# Antibody Fv variants against a bacterial four-helix bundle protein

Target, a bacterial four-helix bundle protein: MAGTIPERDWKIMKMASQNLLETFYKRINQQAIAILKEDTSSEHEKYLKLSQLMQNSNRMIGECFDDWRRSKLIVRLLALQHHGLLSPDLVDQLTEETQKTLKAFEEIRKEA

Starting Fv, numbered sequentially along each chain: VH: QVQLQQSGPELEKPGASVKISCKASGYDFTLDFNNWVKQSHGKSLEWIGLILFYFGLTSYNQKFRGKATLTVDKSSSTAYMDLLSLTSEDSAVYFCARQYLMFLTEIYWGSGTPVTVSS VL: DIELTQSPAIMSASPGEKVTMTCSASSSVKSIHWYQQKSGTSPKRWIYDTSKLESGVPGRFSGSGSGNSYSLTISSVEAEDDATYYCQQHGYVKMTFGSGTKVEIK

Co-folded model of the target and the binder:
Amino acid sequence: MAGTIPERDWKIMKMASQNLLETFYKRINQQAIAILKEDTSSEHEKYLKLSQLMQNSNRMIGECFDDWRRSKLIVRLLALQHHGLLSPDLVDQLTEETQKTLKAFEEIRKEA
Amino acid sequence: QVQLQQSGPELEKPGASVKISCKASGYDFTLDFNNWVKQSHGKSLEWIGLILFYFGLTSYNQKFRGKATLTVDKSSSTAYMDLLSLTSEDSAVYFCARQYLMFLTEIYWGSGTPVTVSS
Amino acid sequence: DIELTQSPAIMSASPGEKVTMTCSASSSVKSIHWYQQKSGTSPKRWIYDTSKLESGVPGRFSGSGSGNSYSLTISSVEAEDDATYYCQQHGYVKMTFGSGTKVEIK
């Protein structure tokens, strides 16, 4: 089945991928710092919250960043959009066909 | 060589529930919208809703909210529709139709599942 | 949401006659598709993007229109054209169907 993403979109996203991943890590690290600075939480509660944050973050990494292939890139774009990691500026660089696909997906989300 | 296999005919009593299936083969369906369409005898095609396999996200025709529930099983490439609290008005042929996300103009239809609700 | 109204609901024709059916949209659309459905079968896309014939569709079929008004014409009907024809709005999310035009061949 020939559902491959345009080569231009692939190159753009491949070039952007490391910066996206660093942005994600920064957000997670900031959340971890906030947990550790909580005045009302015990050390045990902080440890449990931190553990849960890391587990959830690993799942999101898997959905957004694992196994980047040309045939699966649209799935990664949809996951990035779902988790709020796909900026309007980056989307504007993609082909019109891909932008329409991302819009169609957002319509489904709004109706859910 | 896309093939959609729907489950067979159902005969049910009023008030029962039924679960019908639509299994795909011959391609990677993770990017599909799986649509369900109702056709009562001698009547037009009514869109029930869709489900996107990747996220399990659904969108329903408001007429069918509370009547139909759409789910997927990614491991078996199968979409399901549950019809609840059946009445004679639910007697129809139910089609699944799959549409690729990147090629939204391509639509593949199942053969239909007749559902008959009789007292 | 867009409503598609087809006219006529039912028509009869003899072999060799020209028939035309219409699909009116409640607001402007970019294009529509036409489906043919014979009794006991699933719908088949017949004409896409207003005027493009699917592979294997006889040349006697044509589609036209723009904006709110679209038509399907069969220049010289044949017995095998006995079917119901549905228009459908082209769209990414919602499959909106018209009410259908049943063509009965004498």
């Amino acid at each position: 089945m020939a559902g491959t993403i345009p080569e231009r979109d692939w190159k753009i996203m491949k070039m952007a991928s490391q910066n996206l991943l660093e942005t994600f890590y920064k957000r997670i690290n900031q959340q971890a710092i906030a947990i550790l600075k909580e005045d009302t939480s015990s050390e045990h509660e902080k440890y449990l919250k931190l553990s849960q944050l890391m587990q959830n973050s690993n799942r999101m990494i898997g959905e957004c960043f694992d196994d980047w292939r040309r045939s699966k890139l649209i799935v990664r774009l949809l996951a990035l959009q779902h988790h709020g990691l796909l900026s309007p500026d980056l989307v504007d660089q993609l082909t019109e066909e891909t932008q329409k696909t991302l819009k169609a997906f957002e319509e489904i989300r709004k109706e859910a | 060589q896309v093939q959609l296999q729907q489950s067979g005919p159902e005969l049910e009593k009023p008030g029962a529930s039924v679960k019908i299936s639509c299994k795909a083969s011959g391609y990677d369906f993770t990017l599909d919208f799986n649509n369900w369409v109702k056709q009562s005898h001698g009547k037009s095609l009514e869109w029930i809703g869709l489900i996107l396999f990747y996220f399990g996200l659904t969108s329903y025709n408001q007429k069918f909210r509370g009547k139909a529930t759409l789910t997927v099983d990614k491991s078996s490439s199968t979409a399901y529709m549950d019809l609840l609290s059946l009445t004679s008005e639910d007697s129809a042929v139910y089609f699944c139709a799959r549409q690729y996300l990147m090629f939204l103009t391509e639509i593949y239809w199942g053969s239909g599942t007749p559902v008959t609700v009789s007292s | 949401d867009i409503e598609l109204t087809q006219s006529p609901a039912i028509m009869s024709a003899s072999p060799g006659e020209k028939v035309t059916m219409t699909c009116s949209a409640s607001s402007s659309v970019k294009s529509i598709h036409w489906y043919q459905q014979k009794s006991g079968t699933s719908p088949k896309r017949w004409i896409y993007d207003t005027s493009k014939l699917e592979s294997g569709v006889p040349g006697r079929f044509s589609g036209s229109g723009s904006g709110n008004s679209y038509s399907l014409t069969i220049s010289s009907v044949e017995a095998e054209d006995d079917a119901t024809y549905y228009c459908q709005q082209h769209g990414y999310v919602k499959m909106t169907f018209g009410s259908g035009t049943k063509v009965e061949i004498k």

Nothing here is measured; every structure and outcome is a computed prediction.

## Heavy-chain loops around target I74 and V75

The first variant combines heavy-chain L31M, Y54I and M102H. Originally L31 touches target I74 and V75, Y54 touches V75, and M102 touches I74. Upon these mutations, the complex is predicted to form about as readily. The pose shifts, placing M31 against target K72 and V75 and H102 against I5, while I54 only grazes V75. Gains and losses may cancel. The starting design remains the parent.

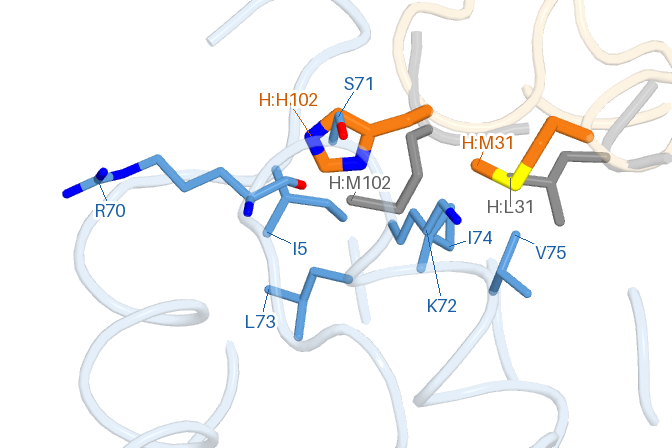
Heavy-chain M102H and L31M near target I5 and R70 to V75, with the old binder laid onto the new pose, old side chains gray, new ones orange and target residues blue. Each close-up shows one of several predicted models, with close polar atoms joined by dashes; only those that persist from model to model count as bonds in the text.

Heavy-chain Y54L alone replaces the CDR-H2 tyrosine resting on target V75. The variant is expected to gain affinity. L54 now meets target L78, and heavy-chain L101 picks up target A104, although heavy-chain L31 loses V75. Leucine may fit this nonpolar helix face better than the bulkier phenol ring. This becomes the parent.

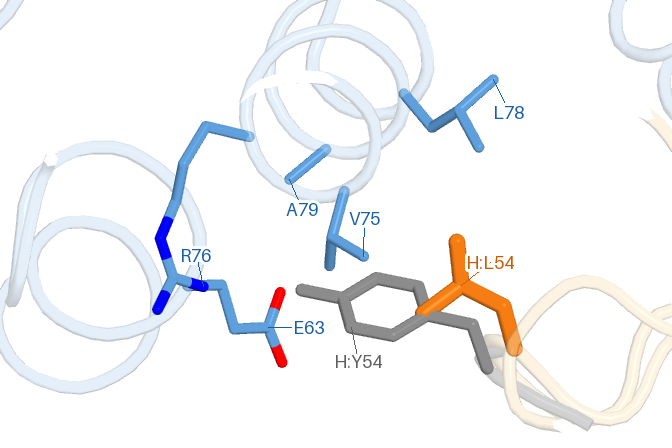
Heavy-chain Y54L beside target E63, V75, L78 and A79.

Next come heavy-chain L31V, T58S and Y100H. L31 lies against target I74, T58 skims A112, and Y100 covers M1. The predicted verdict is a loss. No reliable pose emerges, so the cause is unclear, though all three side chains shrink and may bury less surface. The parent stands.

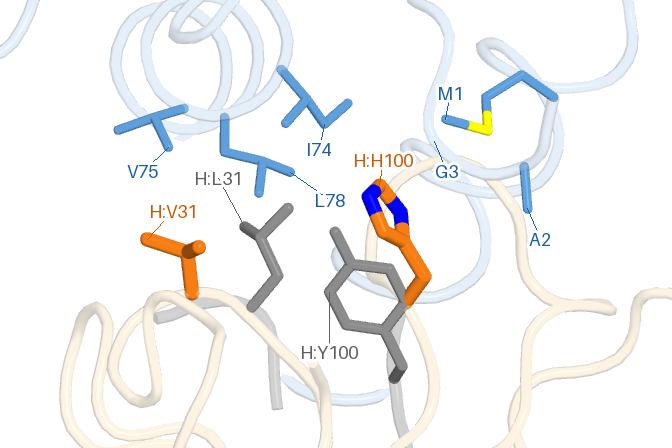
Heavy-chain Y100H and L31V with target M1 to G3, I74, V75 and L78.

Heavy-chain L52M, F55K, L101I and M102V alter both CDR-H2 and CDR-H3. L52 touches target F105; F55 spans L78, A79, H82 and F105; L101 meets A104 and F105; and M102 meets G3 and I74. Modelled affinity worsens sharply. The complex has no dependable pose, and the variant is dropped. Lysine in a largely nonpolar site is a reasonable suspect, since burying a charge is costly, but it is one mutation among four.

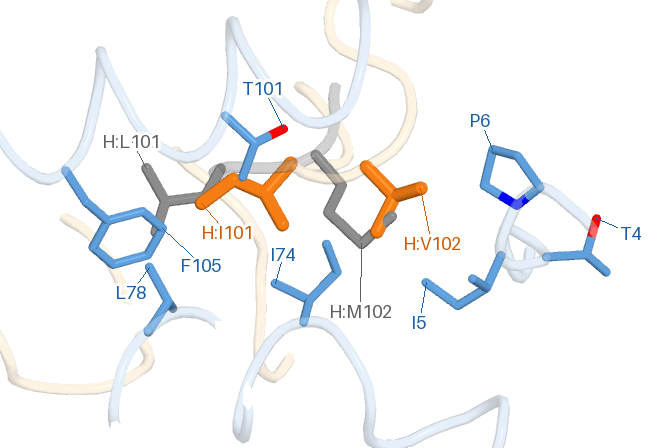
Heavy-chain L101I and M102V with target I5, I74, L78, T101 and F105.

Another variant carries heavy-chain L31Y, F55Y, Y100H and M102Q. The old residues touch, respectively, target I74, the patch from L78 to H82 plus F105, M1, and G3 with I74. In the prediction, this set appears to boost binding. In a shifted pose, Q102 nestles against target S71, K72 and I74 and hydrogen-bonds to the backbone of L73, I74 and V75. Y55 hydrogen-bonds to target E63 and keeps H82, Y31 meets V75, and H100 has no lasting contact. Heavy-chain framework R65 gains a salt bridge to target E111.

A glutamine amide can both donate and accept hydrogen bonds, which suits exposed backbone at the start of a helix. The new polar contacts may explain the gain, though none is tested alone. All four mutations enter the parent.

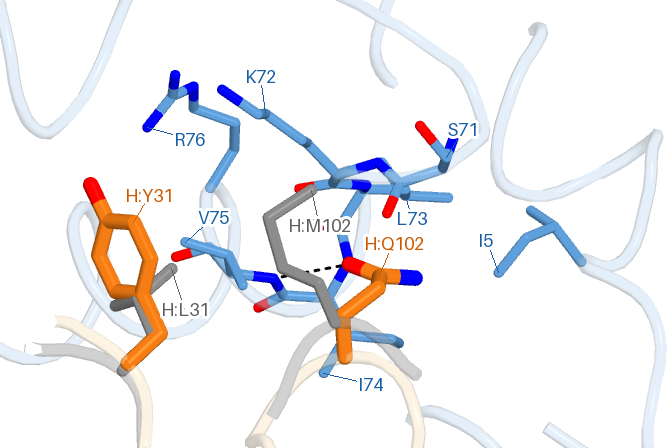
Heavy-chain M102Q and L31Y near target I5 and S71 to R76, with the old binder laid onto the new pose.

## The helix face from target L78 to I108

Heavy-chain L50D, L52P, Y55N and F103Y come together. L50 touches target I108, L52 touches F105, Y55 engages E63 and H82, and F103 brushes S71. The modelled interface is plausibly much less stable. No trustworthy pose is found. Aspartate puts charge beside a hydrophobic residue, proline constrains the backbone and asparagine lacks the ring's reach, so several causes are possible. The parent is kept.

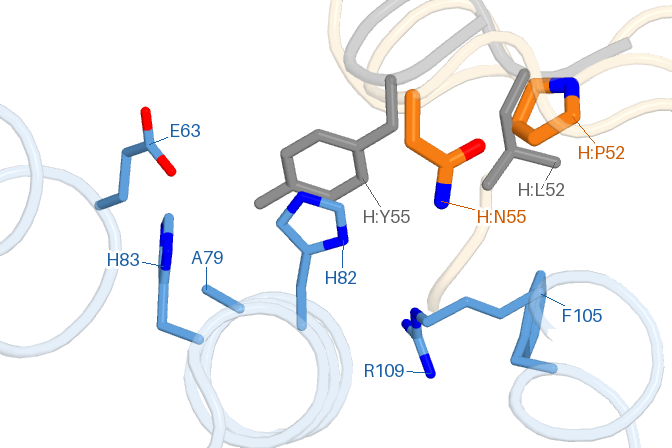
Heavy-chain Y55N and L52P near target E63, A79, H82 and F105, with the variant laid onto the earlier pose.

Heavy-chain L54M and L101I are paired with light-chain Y92V. L54 has no consistent contact by now, L101 touches target L78 and F105, and Y92 touches K100 and T101. Upon these mutations, the complex is predicted to form more readily. I101 adds target V75 to its contacts, V92 sits on T101 and A104, and M54 remains unengaged. Compact branched side chains may fit these helices more closely. L101I also appeared in an earlier losing set, so it is evidently tolerable in the right company. This is the new parent.

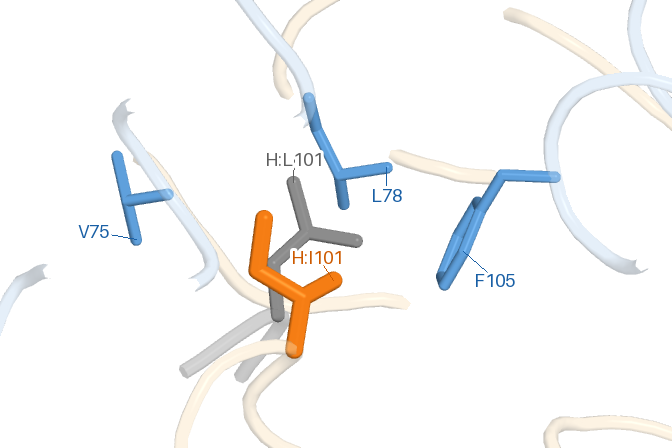
Heavy-chain L101I among target V75, L78 and F105.

Heavy-chain Y31F and F103Y join light-chain V93N. Y31 rests on target V75, F103 on S71, and V93 on F105 and I108. The variant is expected to lose affinity. F31 keeps target V75 and Y103 adds G3, but N93 retains only I108, and heavy-chain Q102 loses its bond to the target V75 backbone. A polar amide may be a poor cover for two hydrophobic residues. The parent is unchanged.

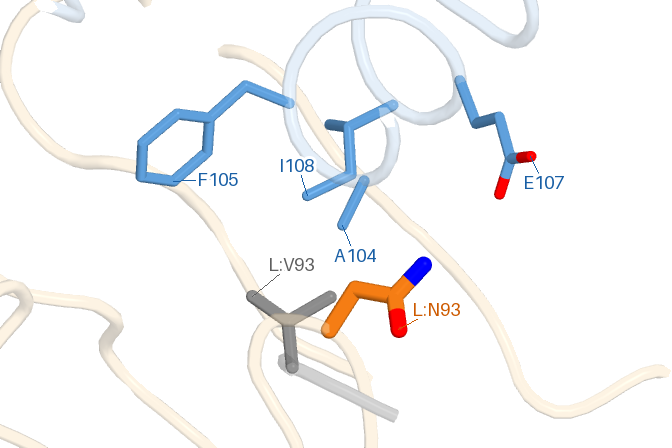
Light-chain V93N beside target A104, F105, E107 and I108.

## CDR-H3 and the interface rim

Heavy-chain T58A and Q102M are combined with light-chain V92Y. T58 grazes target I108, Q102 bonds to the backbone from L73 to V75, and V92 touches T101 and A104. The computed verdict is a large loss. M102 lies against target I5 and I74 without those hydrogen bonds, Y92 finds no stable partner, and A58 stays peripheral. Heavy-chain Y55 also loses its bond to target E63. Undoing two adopted mutations probably accounts for the drop, and the variant is discarded.

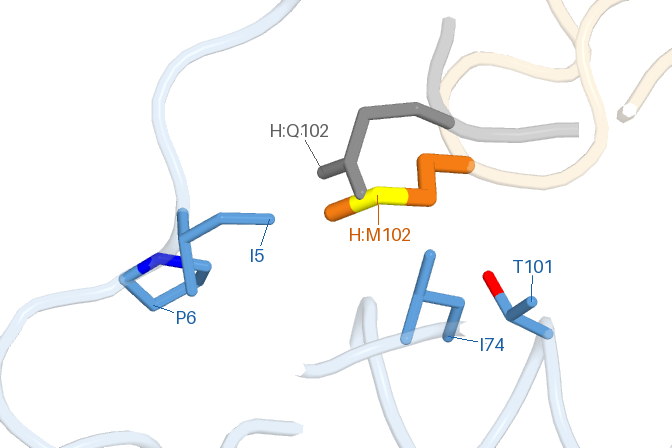
Heavy-chain Q102M near target I5, P6, I74 and T101, with the old binder laid onto the new pose.

Heavy-chain Y31L, Y55L and Q102V replace the residues that meet, in turn, target V75, E63 with H82, and the stretch from S71 to V75. Predicted affinity worsens greatly. The binder cannot be placed with confidence. Neither leucine nor valine has a side chain that can hydrogen-bond, so both polar anchors presumably disappear. The parent holds.

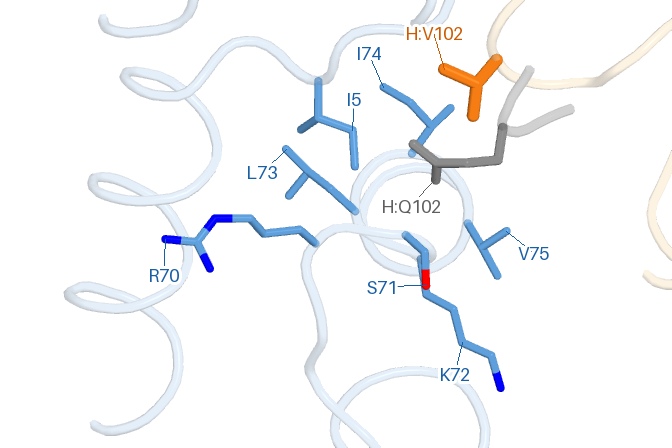
Heavy-chain Q102V near target I5 and R70 to V75, with the variant laid onto the earlier pose.

Heavy-chain T58A now stands alone, at a threonine that only skims target I108. In the prediction, it appears to be neutral. A58 stays at the rim near target I108 and E111, and a few contacts shift elsewhere. This suggests that the earlier large loss with T58A owed more to heavy-chain Q102M, light-chain V92Y or both. The parent keeps threonine.

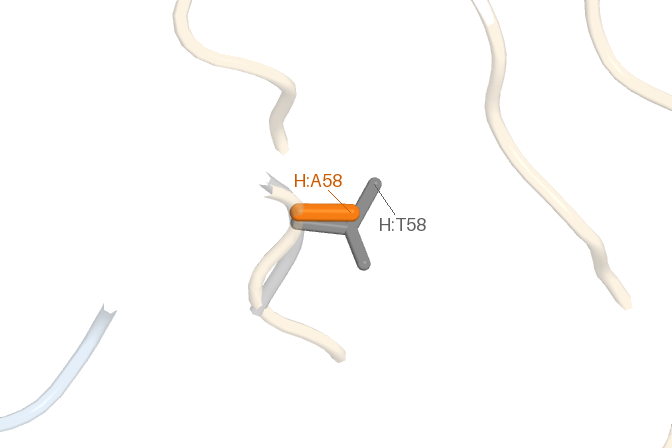
Heavy-chain T58A, with no target residue close enough to draw.

Heavy-chain I101R and L104I accompany light-chain V93P. I101 sits among target V75, L78 and F105, L104 brushes T101, and V93 covers F105 and I108. The modelled interface is plausibly far less stable. There is no credible pose to inspect. Arginine would bring charge into a hydrophobic cluster, and proline could distort CDR-L3. None of the three is adopted.

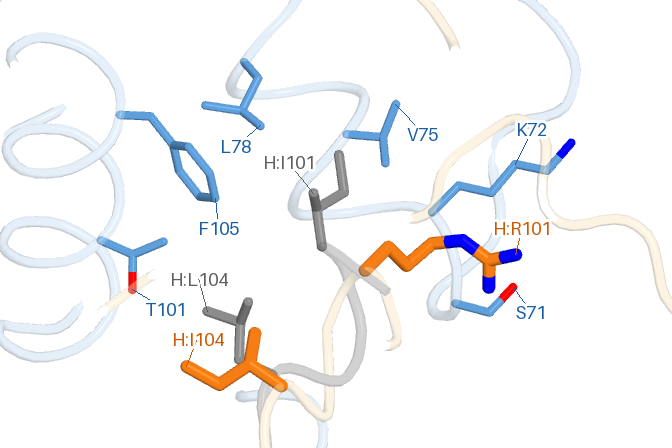
Heavy-chain I101R and L104I with target S71, K72, V75, L78, T101 and F105.

Heavy-chain L52V and Q102E come with light-chain D49M. L52 touches target F105, Q102 holds the L73 to V75 backbone, and D49 hardly reaches A2. Upon these mutations, the complex is predicted to form much less readily. The pose is unresolved. Glutamate keeps glutamine's shape but loses its hydrogen-bond donor and adds a charge that is expensive to bury, though the other mutations may contribute. The parent stays.

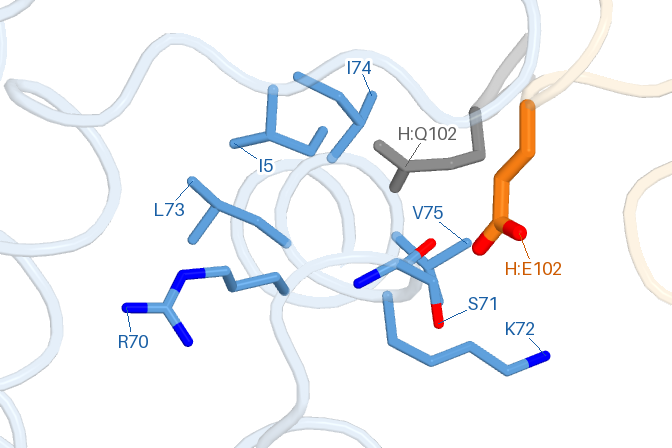
Heavy-chain Q102E beside target I5 and R70 to V75.

## CDR-H2 and the helix carrying target F105

Heavy-chain T58I changes only the threonine with a glancing contact to target I108. The variant is expected to lose affinity. I58 is just as peripheral, while target F105 trades heavy-chain L52 for heavy-chain F33. These contacts do not clearly explain the loss, and the mutation is left out.

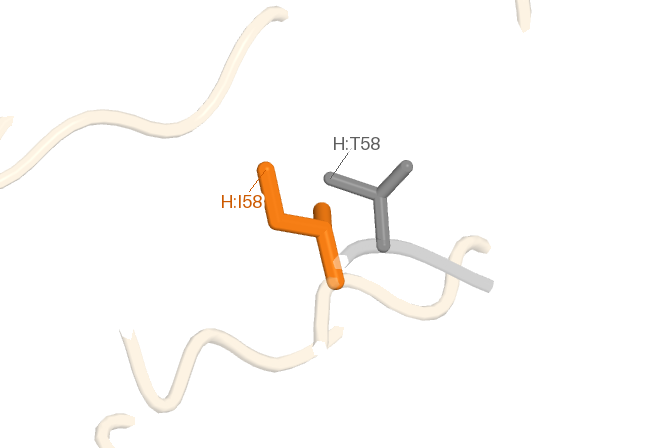
Heavy-chain T58I, with no target residue near enough to show.

Heavy-chain F33L, Y55W and I107L follow. F33 skims target F105, Y55 engages E63 and H82, and I107 has no regular contact. The predicted verdict is a gain. W55 keeps a hydrogen bond to target E63 and covers L78, A79 and H82. L33 settles on target F105 as heavy-chain L52 and I101 leave it, heavy-chain M54 reaches target E63, and L107 stays unengaged. The indole may unite phenylalanine's broad packing with tyrosine's hydrogen bonding, although its share is not isolated. This becomes the parent.

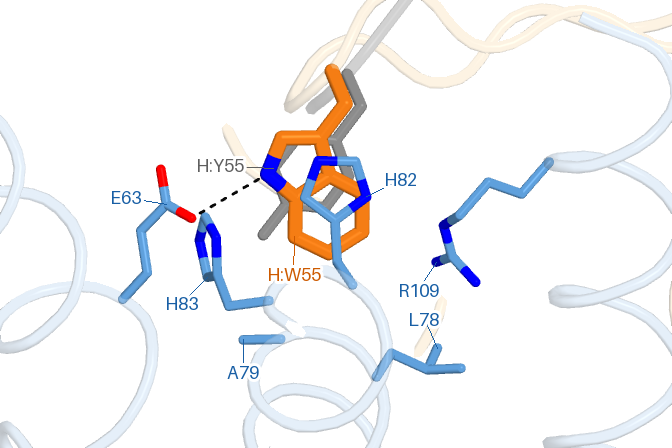
Heavy-chain Y55W with target E63, L78, A79, H82, H83 and R109.

Heavy-chain Y31L and I101P are combined with light-chain K30R and V93M. Y31 touches target V75, I101 touches V75 and L78, K30 has no persistent partner, and V93 touches F105 and I108. Computed affinity worsens sharply. L31 keeps target V75, M93 adds A104 and R30 stays free, but P101 loses L78, and heavy-chain Q102 loses its bond to the target L73 backbone. Proline may bend CDR-H3 just beside that anchor. The parent is retained.

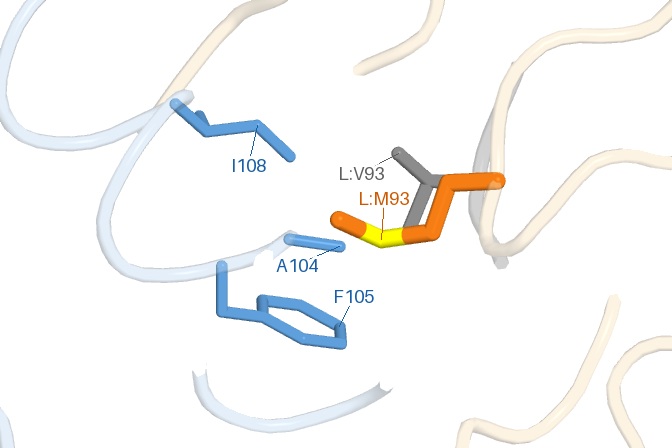
Light-chain V93M beside target A104, F105 and I108.

Heavy-chain T58A is tested on this parent, where T58 grazes target I108 and E111. In the prediction, it again appears to be neutral. A58 grazes the same pair. Heavy-chain L52 and I101 regain target F105 without a clear benefit, so extra contacts need not mean a better design. The parent is unchanged.

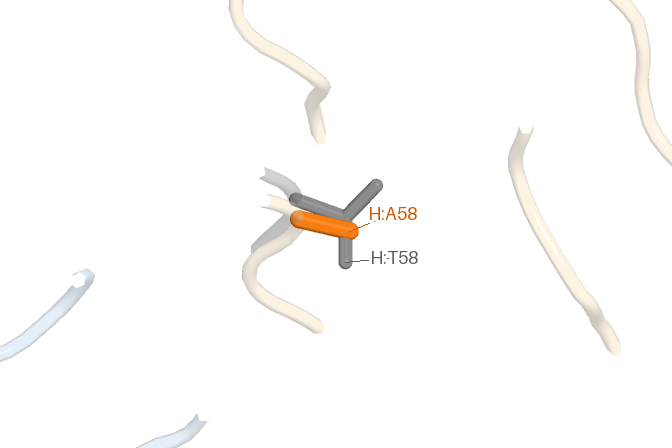
Heavy-chain T58A, shown without target residues because none lies close enough.

## What the target wants from a binder

The best design is the variant that introduced F33L, Y55W and I107L. Relative to the start, it carries heavy-chain L31Y, F33L, Y54M, F55W, Y100H, L101I, M102Q and I107L, plus light-chain Y92V. It is predicted to bind far better than the start, with moderate confidence in the interface.

Final Fv: VH: QVQLQQSGPELEKPGASVKISCKASGYDFTYDLNNWVKQSHGKSLEWIGLILFMWGLTSYNQKFRGKATLTVDKSSSTAYMDLLSLTSEDSAVYFCARQHIQFLTELYWGSGTPVTVSS VL: DIELTQSPAIMSASPGEKVTMTCSASSSVKSIHWYQQKSGTSPKRWIYDTSKLESGVPGRFSGSGSGNSYSLTISSVEAEDDATYYCQQHGVVKMTFGSGTKVEIK

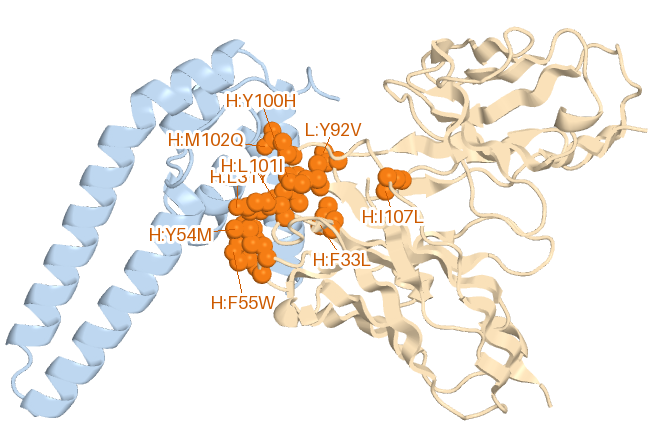
The whole final complex, with the target pale blue, the binder pale orange and side chains that differ from the start as orange spheres.

The predictions favor two hydrogen-bonding anchors. One is a neutral amide, heavy-chain Q102, against the target backbone from L73 to V75. The other is a large aromatic donor, heavy-chain W55, reaching target E63 while covering L78, A79 and H82.

Around them, they favor hydrophobic packing: heavy-chain Y31 on target V75, heavy-chain I101 on V75 and L78, heavy-chain L33 on F105, light-chain V92 on K100, T101 and A104, and light-chain V93 on F105 and I108. Charge fits at the edge, where heavy-chain R65 pairs with target E111.

They disfavor charge or proline in the hydrophobic contact area, nonaromatic residues at heavy-chain 55, and replacing heavy-chain Q102 once it is in place. These lessons come from combined mutations, so individual effects remain uncertain. Single mutations show that heavy-chain 54 prefers leucine to tyrosine in the starting design, and that heavy-chain 58 tolerates alanine but fares worse with isoleucine.